A site made largely of loops poses a mixed chemical problem: a binder must fit an uneven surface, cover its nonpolar groups, and replace the hydrogen bonds that polar groups lose when water leaves. Here the target is a predicted CoA-binding protein from Clostridiaceae, possibly one domain of it, and the binder is a nanobody.

Target sequence: MEAKDFLKYKNWVVAGDVLNEMKYAGRIYQKLNRRGYHVAGLHPKEENPSVFKSFQDLEGEDVKYEVLNLVINPTRGLEIVQDAEAYGIKMVLAQPGARSYEIQDFCVKHGMEYVEGCTLVELSY

Starting nanobody: QLQLVESGGGLVQAGGSMRLSCAASRNVPFDAVGWHRQAPGKQRELVAKILRSSITYADSVKGRFTISRDNTKNTVYLQMNSLKVEDTAVYYCAAAAKGASSAYWGQGTQVTVSS

Folding the sequences together gives this model.
Amino acid sequence: MEAKDFLKYKNWVVAGDVLNEMKYAGRIYQKLNRRGYHVAGLHPKEENPSVFKSFQDLEGEDVKYEVLNLVINPTRGLEIVQDAEAYGIKMVLAQPGARSYEIQDFCVKHGMEYVEGCTLVELSY
Amino acid sequence: QLQLVESGGGLVQAGGSMRLSCAASRNVPFDAVGWHRQAPGKQRELVAKILRSSITYADSVKGRFTISRDNTKNTVYLQMNSLKVEDTAVYYCAAAAKGASSAYWGQGTQVTVSS
Repeated sequence: MEAKDFLKYKNWVVAGDVLNEMKYAGRIYQKLNRRGYHVAGLHPKEENPSVFKSFQDLEGEDVKYEVLNLVINPTRGLEIVQDAEAYGIKMVLAQPGARSYEIQDFCVKHGMEYVEGCTLVELSY
Repeated sequence: QLQLVESGGGLVQAGGSMRLSCAASRNVPFDAVGWHRQAPGKQRELVAKILRSSITYADSVKGRFTISRDNTKNTVYLQMNSLKVEDTAVYYCAAAAKGASSAYWGQGTQVTVSS
């Protein structure tokens, strides 16, 4: 699969500093919301109650999330991907700066589709 | 201009119960509401929150604490049962509107659990 193929799935988790509009995570989060996607922000250190801290917290939602968009450093990203696997995420889209061979190897070993791309580029239409 | 005001704190014996309330000064559609606490010398930690349809509890309070909200009164509650000395802290109410970069925080209410 390519990054553009992930856009057909409507339930997304954006892992990163999603409330900061000066960062790619914030821009992606806002644009996905404007385009009608069901988007959850996820950051393990965020105190704002509108951001999920973990995939365990997402299990209470009425929807099943399908795509994880990694917009966070790879050390934290690996921990998040491991939790995403336990939750049942099958699609991981890694932004520049969120990529590592360790994350890719984990996804391959666990049957998850790992794609390197840019969500803002794919939403530019 | 929007204020969150906590009430219901105080002194209680271990094993006892207490209910905290947090009232918003006007009706705003919050996407998320919650309670955090800070014990002396510790970092502020999540106690419970309602985010969209999800309810989250800290592991240390599961089965003992219940968060609820009454949108007709713009009020969030924290029912605390089987209180332990470790629950002693200042409890803060927090709320965030959909898409807001900042959350509103109350000034806090002290809960003291004596043995």

All structures and outcomes here are computed, not measured. Numbering is sequential along each chain and follows no antibody scheme. Each step tests one binder substitution against the reference, the best design so far.

## Step 1: G99L

Gly99, in the binder's CDR3 loop, only grazes target Gln30. What does G99L do to affinity?

It raises predicted affinity and joins the reference. Leu99 lies against target Tyr29, Gln30 and Asn33, and its backbone hydrogen-bonds to Gln30. The side chain probably buries surface that glycine leaves open.

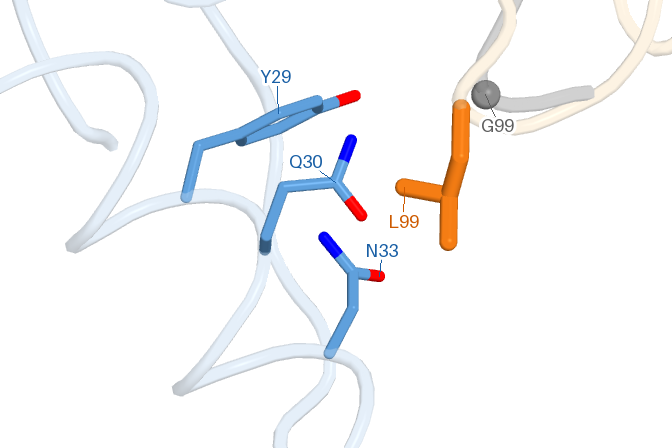
G99L is shown with the old residue in gray, the new in orange, and target Tyr29, Gln30 and Asn33 in blue. Throughout, dashed lines are the polar contacts of just the one model drawn; the text follows the consensus of the predictions, so the two can differ.

## Step 2: A103Y

Ala103 in CDR3 rests on target Pro49. Does A103Y reduce binding?

Yes, predicted binding falls sharply. The variant cannot be placed reliably on the target, so its contacts are unknown. The ring may be too large for the space beside the proline.

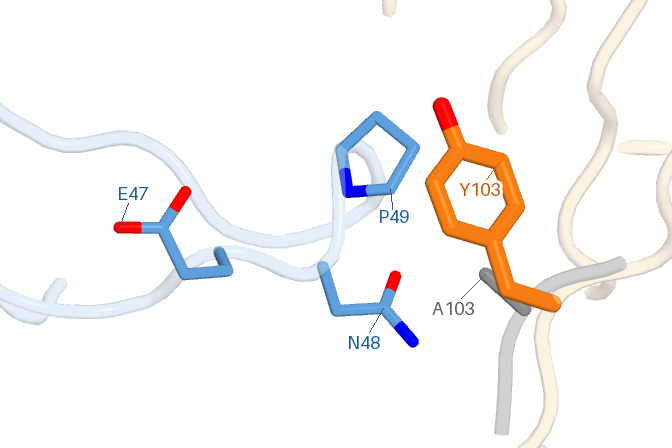
A103Y is shown with target Glu47, Asn48 and Pro49.

## Step 3: A100N

Ala100 in CDR3 brushes target Leu19 and Asn48. Would A100N hurt the binder's grip?

No, the modelled grip improves, and the substitution is kept. Asn100 contacts target Val18 and Tyr29 and hydrogen-bonds to Tyr29 and the Gly41 backbone, while its own backbone bonds to target Ser50. An amide, both donor and acceptor, plausibly suits these polar partners. The pose also shifts: binder Leu99 now meets target Ala40 and Phe52, and binder Arg52 forms a salt bridge with target Glu61, although some CDR2 hydrogen bonds are lost.

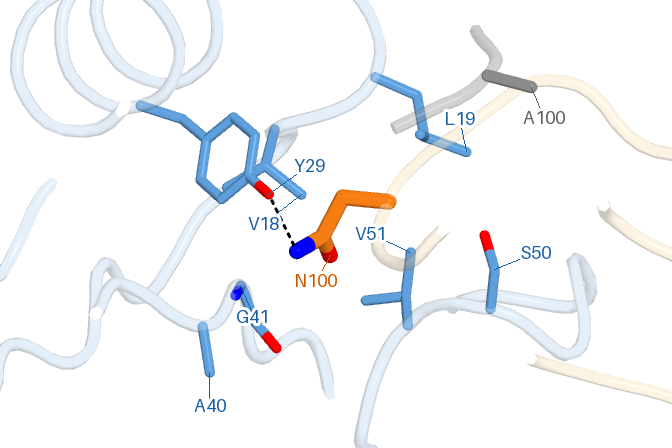
A100N is shown with target Val18, Tyr29, Gly41 and Ser50, the old binder overlaid on the new pose.

## Step 4: S101L

The backbone of Ser101 in CDR3 hydrogen-bonds to target Asn48 and Ser50. Is S101L one to keep, cut or treat with indifference?

Cut it, since predicted binding is far worse. Leu101 contacts target Leu19 and Glu21 in place of those bonds, and binder Leu99 leaves target Ala40 and Phe52. The new packing seems to pull the loop out of position.

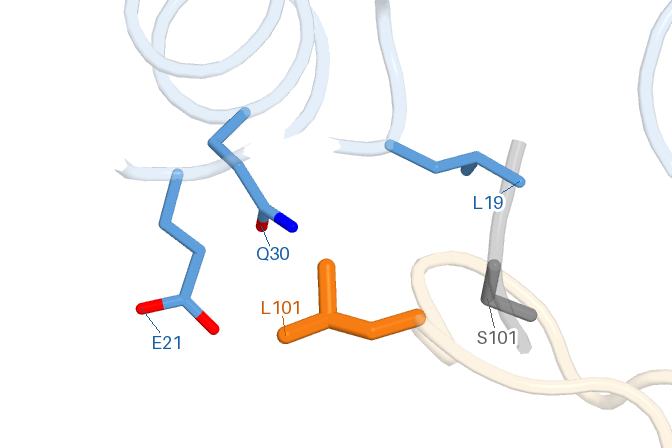
S101L is shown with target Leu19, Glu21 and Gln30, the old binder overlaid on the new pose.

## Step 5: N100L

Binder Asn100 hydrogen-bonds to target Tyr29, Gly41 and Ser50. Is N100L likely to hurt the interaction?

Yes, it is predicted to hurt badly. Leu100 nestles among target Val18, Leu19, Tyr29, Gly41 and Val51, but the bonds to Tyr29 and Gly41 vanish, as does binder Leu99's contact with target Ala40 and Phe52. Leucine is close to asparagine in size, which suggests that polarity matters more here than added packing.

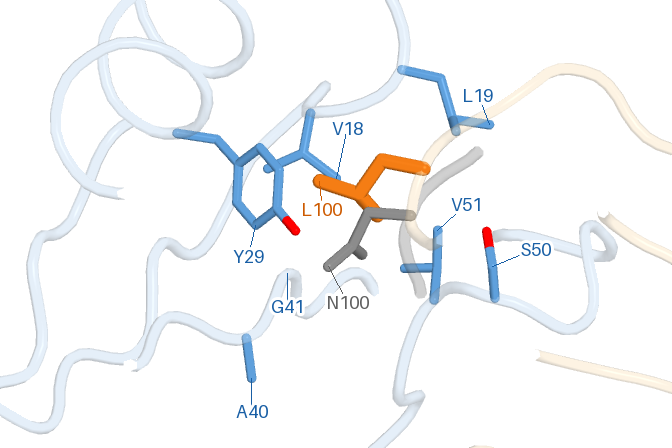
N100L is shown with target Val18, Leu19, Tyr29, Gly41 and Val51.

## Step 6: D31E

Asp31 in CDR1 has no lasting contact with the target. How does D31E affect affinity?

Computed affinity rises, and Glu31 is carried forward. It keeps the negative charge on a longer side chain but finds no steady partner either, so the contacts do not explain the gain.

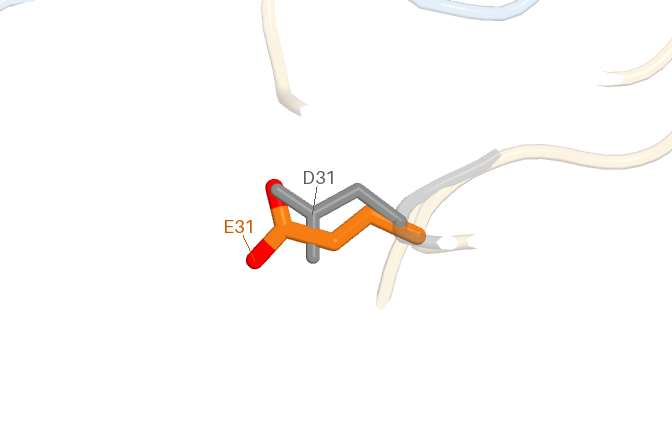
D31E is shown, with no target residue near enough to draw.

## Step 7: F30L

Phe30, also in CDR1, lacks a steady target partner. Does F30L reduce binding?

No, predicted binding roughly holds, and the reference keeps Phe30. Leu30 is equally unengaged, so the ring appears unimportant to the interface.

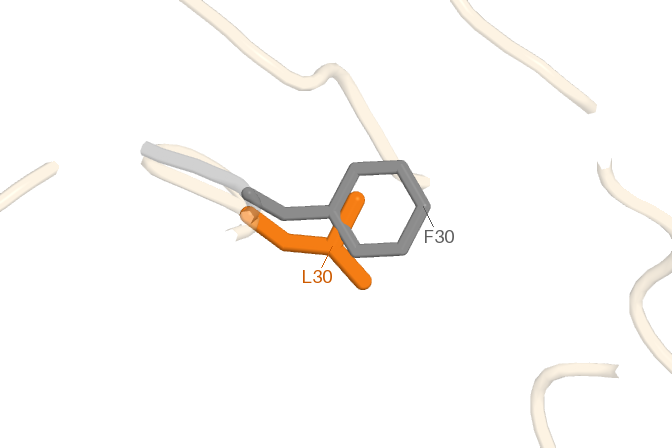
F30L is shown without target residues, as none lies close by.

## Step 8: S54T

Ser54 in CDR2 sits against target Asp57. Would S54T loosen the binder's hold?

Yes, it is expected to weaken binding. Thr54 retains the contact and even adds a hydrogen bond to that aspartate's backbone. Its extra methyl may fit awkwardly, but the contacts offer no clear cause.

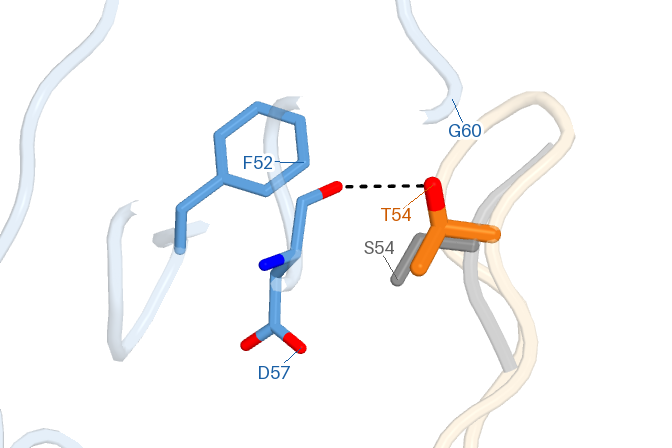
S54T is shown with target Phe52, Asp57 and Gly60.

## Step 9: S102D

Ser102 in CDR3 scarcely reaches target Asn48. What is the call on S102D: keep, cut or indifferent?

Indifferent, as modelled binding is about flat, so Ser102 stays. Asp102 makes the same glancing contact, and its charge probably remains in water. Binder Leu46 parts from target Lys53 at no evident cost.

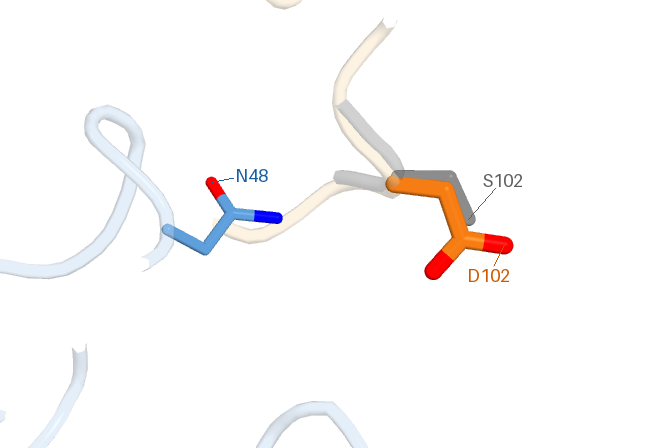
S102D is shown beside target Asn48.

## Step 10: L99G

Binder Leu99 now covers target Ala40 and Phe52. Is the reversion L99G likely to harm the interaction?

Yes, the predicted harm is large. Gly99 merely skims target Gln30, and binder Asn100 loses its packing against target Tyr29. Leucine probably both buries nonpolar surface and steadies its neighbour, which flexible glycine cannot do.

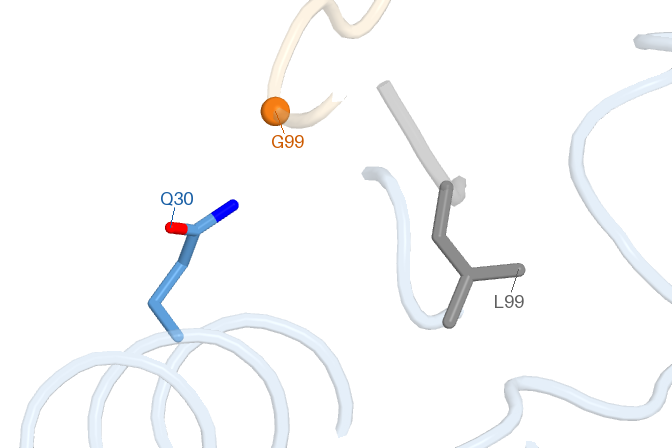
L99G is shown with target Gln30, the old binder overlaid on the new pose.

## Step 11: L51F

Leu51 in CDR2 lies along target Ser50, Val51 and Phe52. What does L51F do to affinity?

It greatly lowers predicted affinity. Phe51 touches target Ser50 and Phe52 but misses Val51, and contacts rearrange elsewhere. The rigid ring apparently cannot follow this surface as branched leucine does.

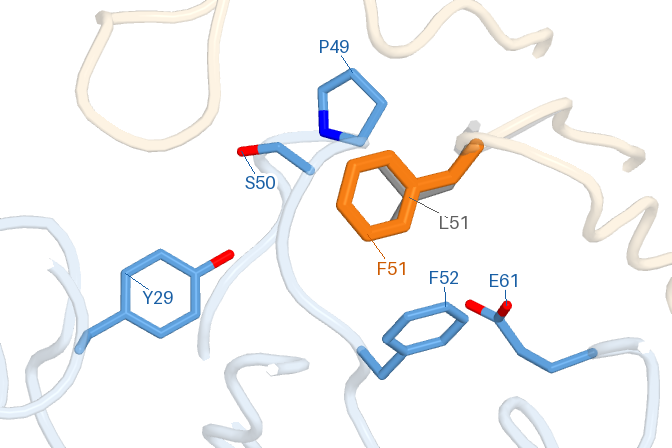
L51F is shown with target Pro49, Ser50 and Phe52, the old binder overlaid on the new pose.

## Step 12: S54K

Binder Ser54 still rests on target Asp57. Does S54K reduce binding?

Yes, computed binding drops steeply. Lys54 touches the aspartate without forming a salt bridge, and binder Leu51 loses target Val51. Together with the threonine result, this suggests that small size counts for more here than complementary charge.

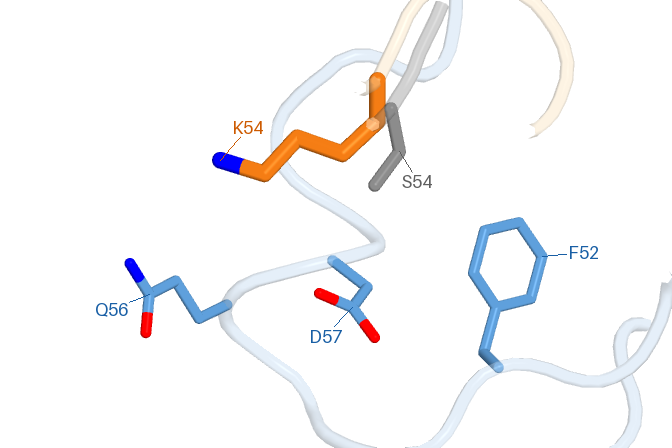
S54K is shown with target Phe52, Gln56 and Asp57.

## Step 13: L51S

Binder Leu51 spans target Ser50, Val51 and Phe52. Would L51S hurt the grip?

Yes, the modelled grip weakens. Of those partners Ser51 keeps only Phe52. It hydrogen-bonds to the target Pro49 backbone, but binder Lys49 loses its own bond there. Serine probably underfills a space that phenylalanine overfills.

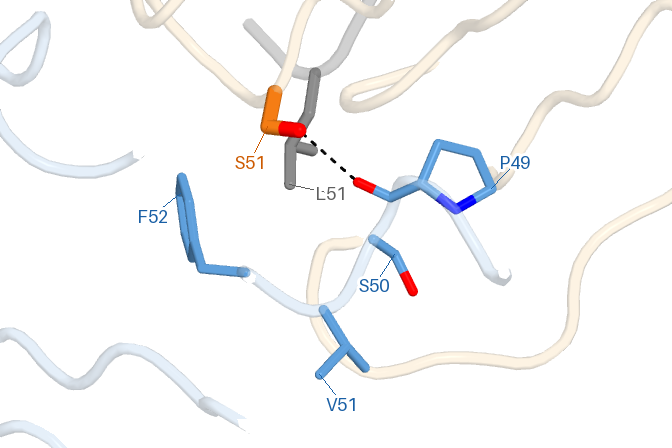
L51S is shown with target Pro49, Ser50, Val51 and Phe52.

## Step 14: S101M

Binder Ser101 holds target Asn48 and Ser50 through its backbone. Should S101M be kept or cut, or does it not matter?

It should be cut, because predicted binding worsens. Met101 preserves the bond to Ser50 but loses the one to Asn48. Being unbranched, methionine may disturb the loop less than leucine does.

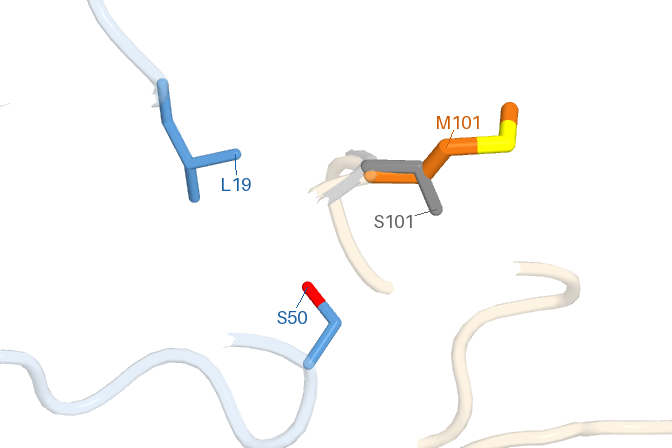
S101M is shown with target Leu19 and Ser50.

## Step 15: A103I

In the current reference, binder Ala103 lightly touches target Asn48 and Pro49. Is A103I likely to hurt the interaction?

Yes, the prediction is far worse. As with tyrosine, no trustworthy arrangement of the complex emerges. Since an aromatic and an aliphatic replacement both fare badly, bulk is the likely problem.

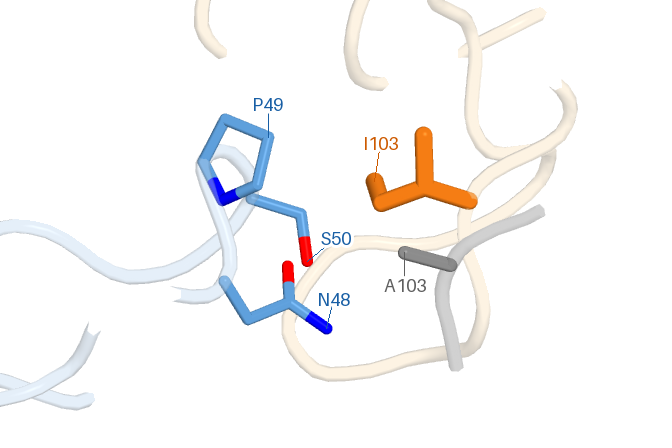
A103I is shown with target Asn48, Pro49 and Ser50.

## Step 16: A94W

Ala94, at the base of CDR3, meets target Pro49. What happens to affinity with A94W?

Predicted affinity falls heavily. Trp94 still touches the proline, but binder Ala32 loses it, and framework His36 of the binder lets go of target Glu47. The indole probably wedges the surfaces apart.

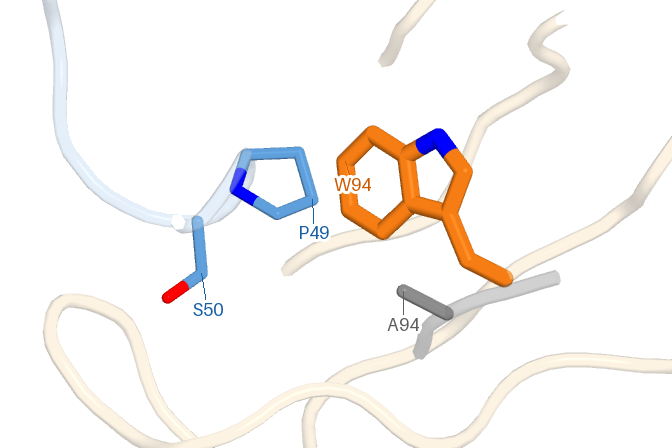
A94W is shown with target Pro49 and Ser50.

## Step 17: S102N

Binder Ser102 has only marginal contact with target Asn48. Does S102N reduce binding?

No, binding is expected to hold, and the reference is unchanged. Asn102 is just as peripheral, consistent with a position that tolerates small polar residues.

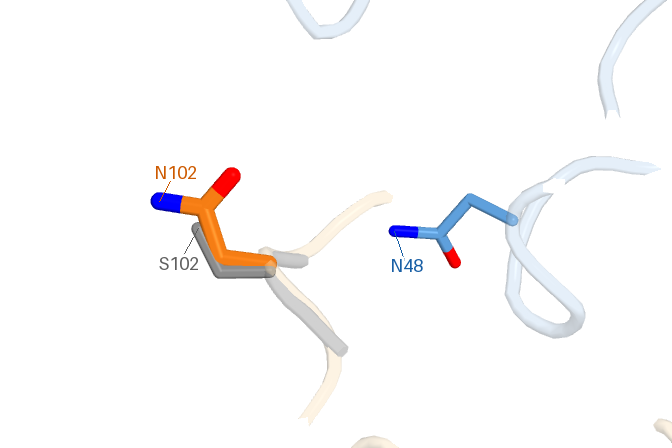
S102N is shown beside target Asn48.

## What the target wants

The best design combines D31E/G99L/A100N. It is predicted to bind far better than the starting nanobody, and its interface is modelled with confidence.

Final sequence: QLQLVESGGGLVQAGGSMRLSCAASRNVPFEAVGWHRQAPGKQRELVAKILRSSITYADSVKGRFTISRDNTKNTVYLQMNSLKVEDTAVYYCAAAAKLNSSAYWGQGTQVTVSS

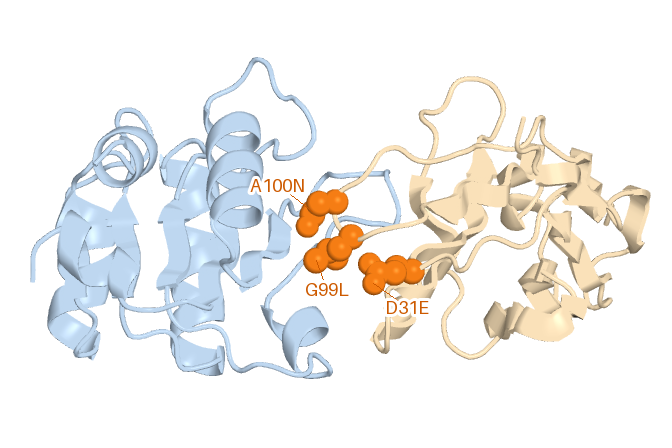
The final complex shows the target in pale blue, the binder in pale orange, and the D31E/G99L/A100N side chains as orange spheres.

The predictions favor a binder that fits closely around the target loop from Glu47 to Lys53. Binder His36 and Arg44 hold target Glu47, while binder Lys49 hydrogen-bonds to the loop's backbone. In CDR2, a medium-sized aliphatic Leu51 covers target Ser50 to Phe52, Arg52 pairs with target Glu61, and a small Ser54 sits against target Asp57.

In CDR3, the models prefer nonpolar Leu99 over target Ala40 and Phe52, an amide at 100 for target Tyr29 and Gly41, and a small Ser101 whose backbone reaches target Asn48 and Ser50. Binder Glu31 is favored for reasons the contacts do not reveal, and positions 30 and 102 tolerate the substitutions tried.

The predictions argue against bulk at binder Ala94 and Ala103 beside target Pro49, larger side chains at binder positions 54 and 101, a ring or a very small residue in place of Leu51, and trading the hydrogen bonds of Asn100 for nonpolar contact.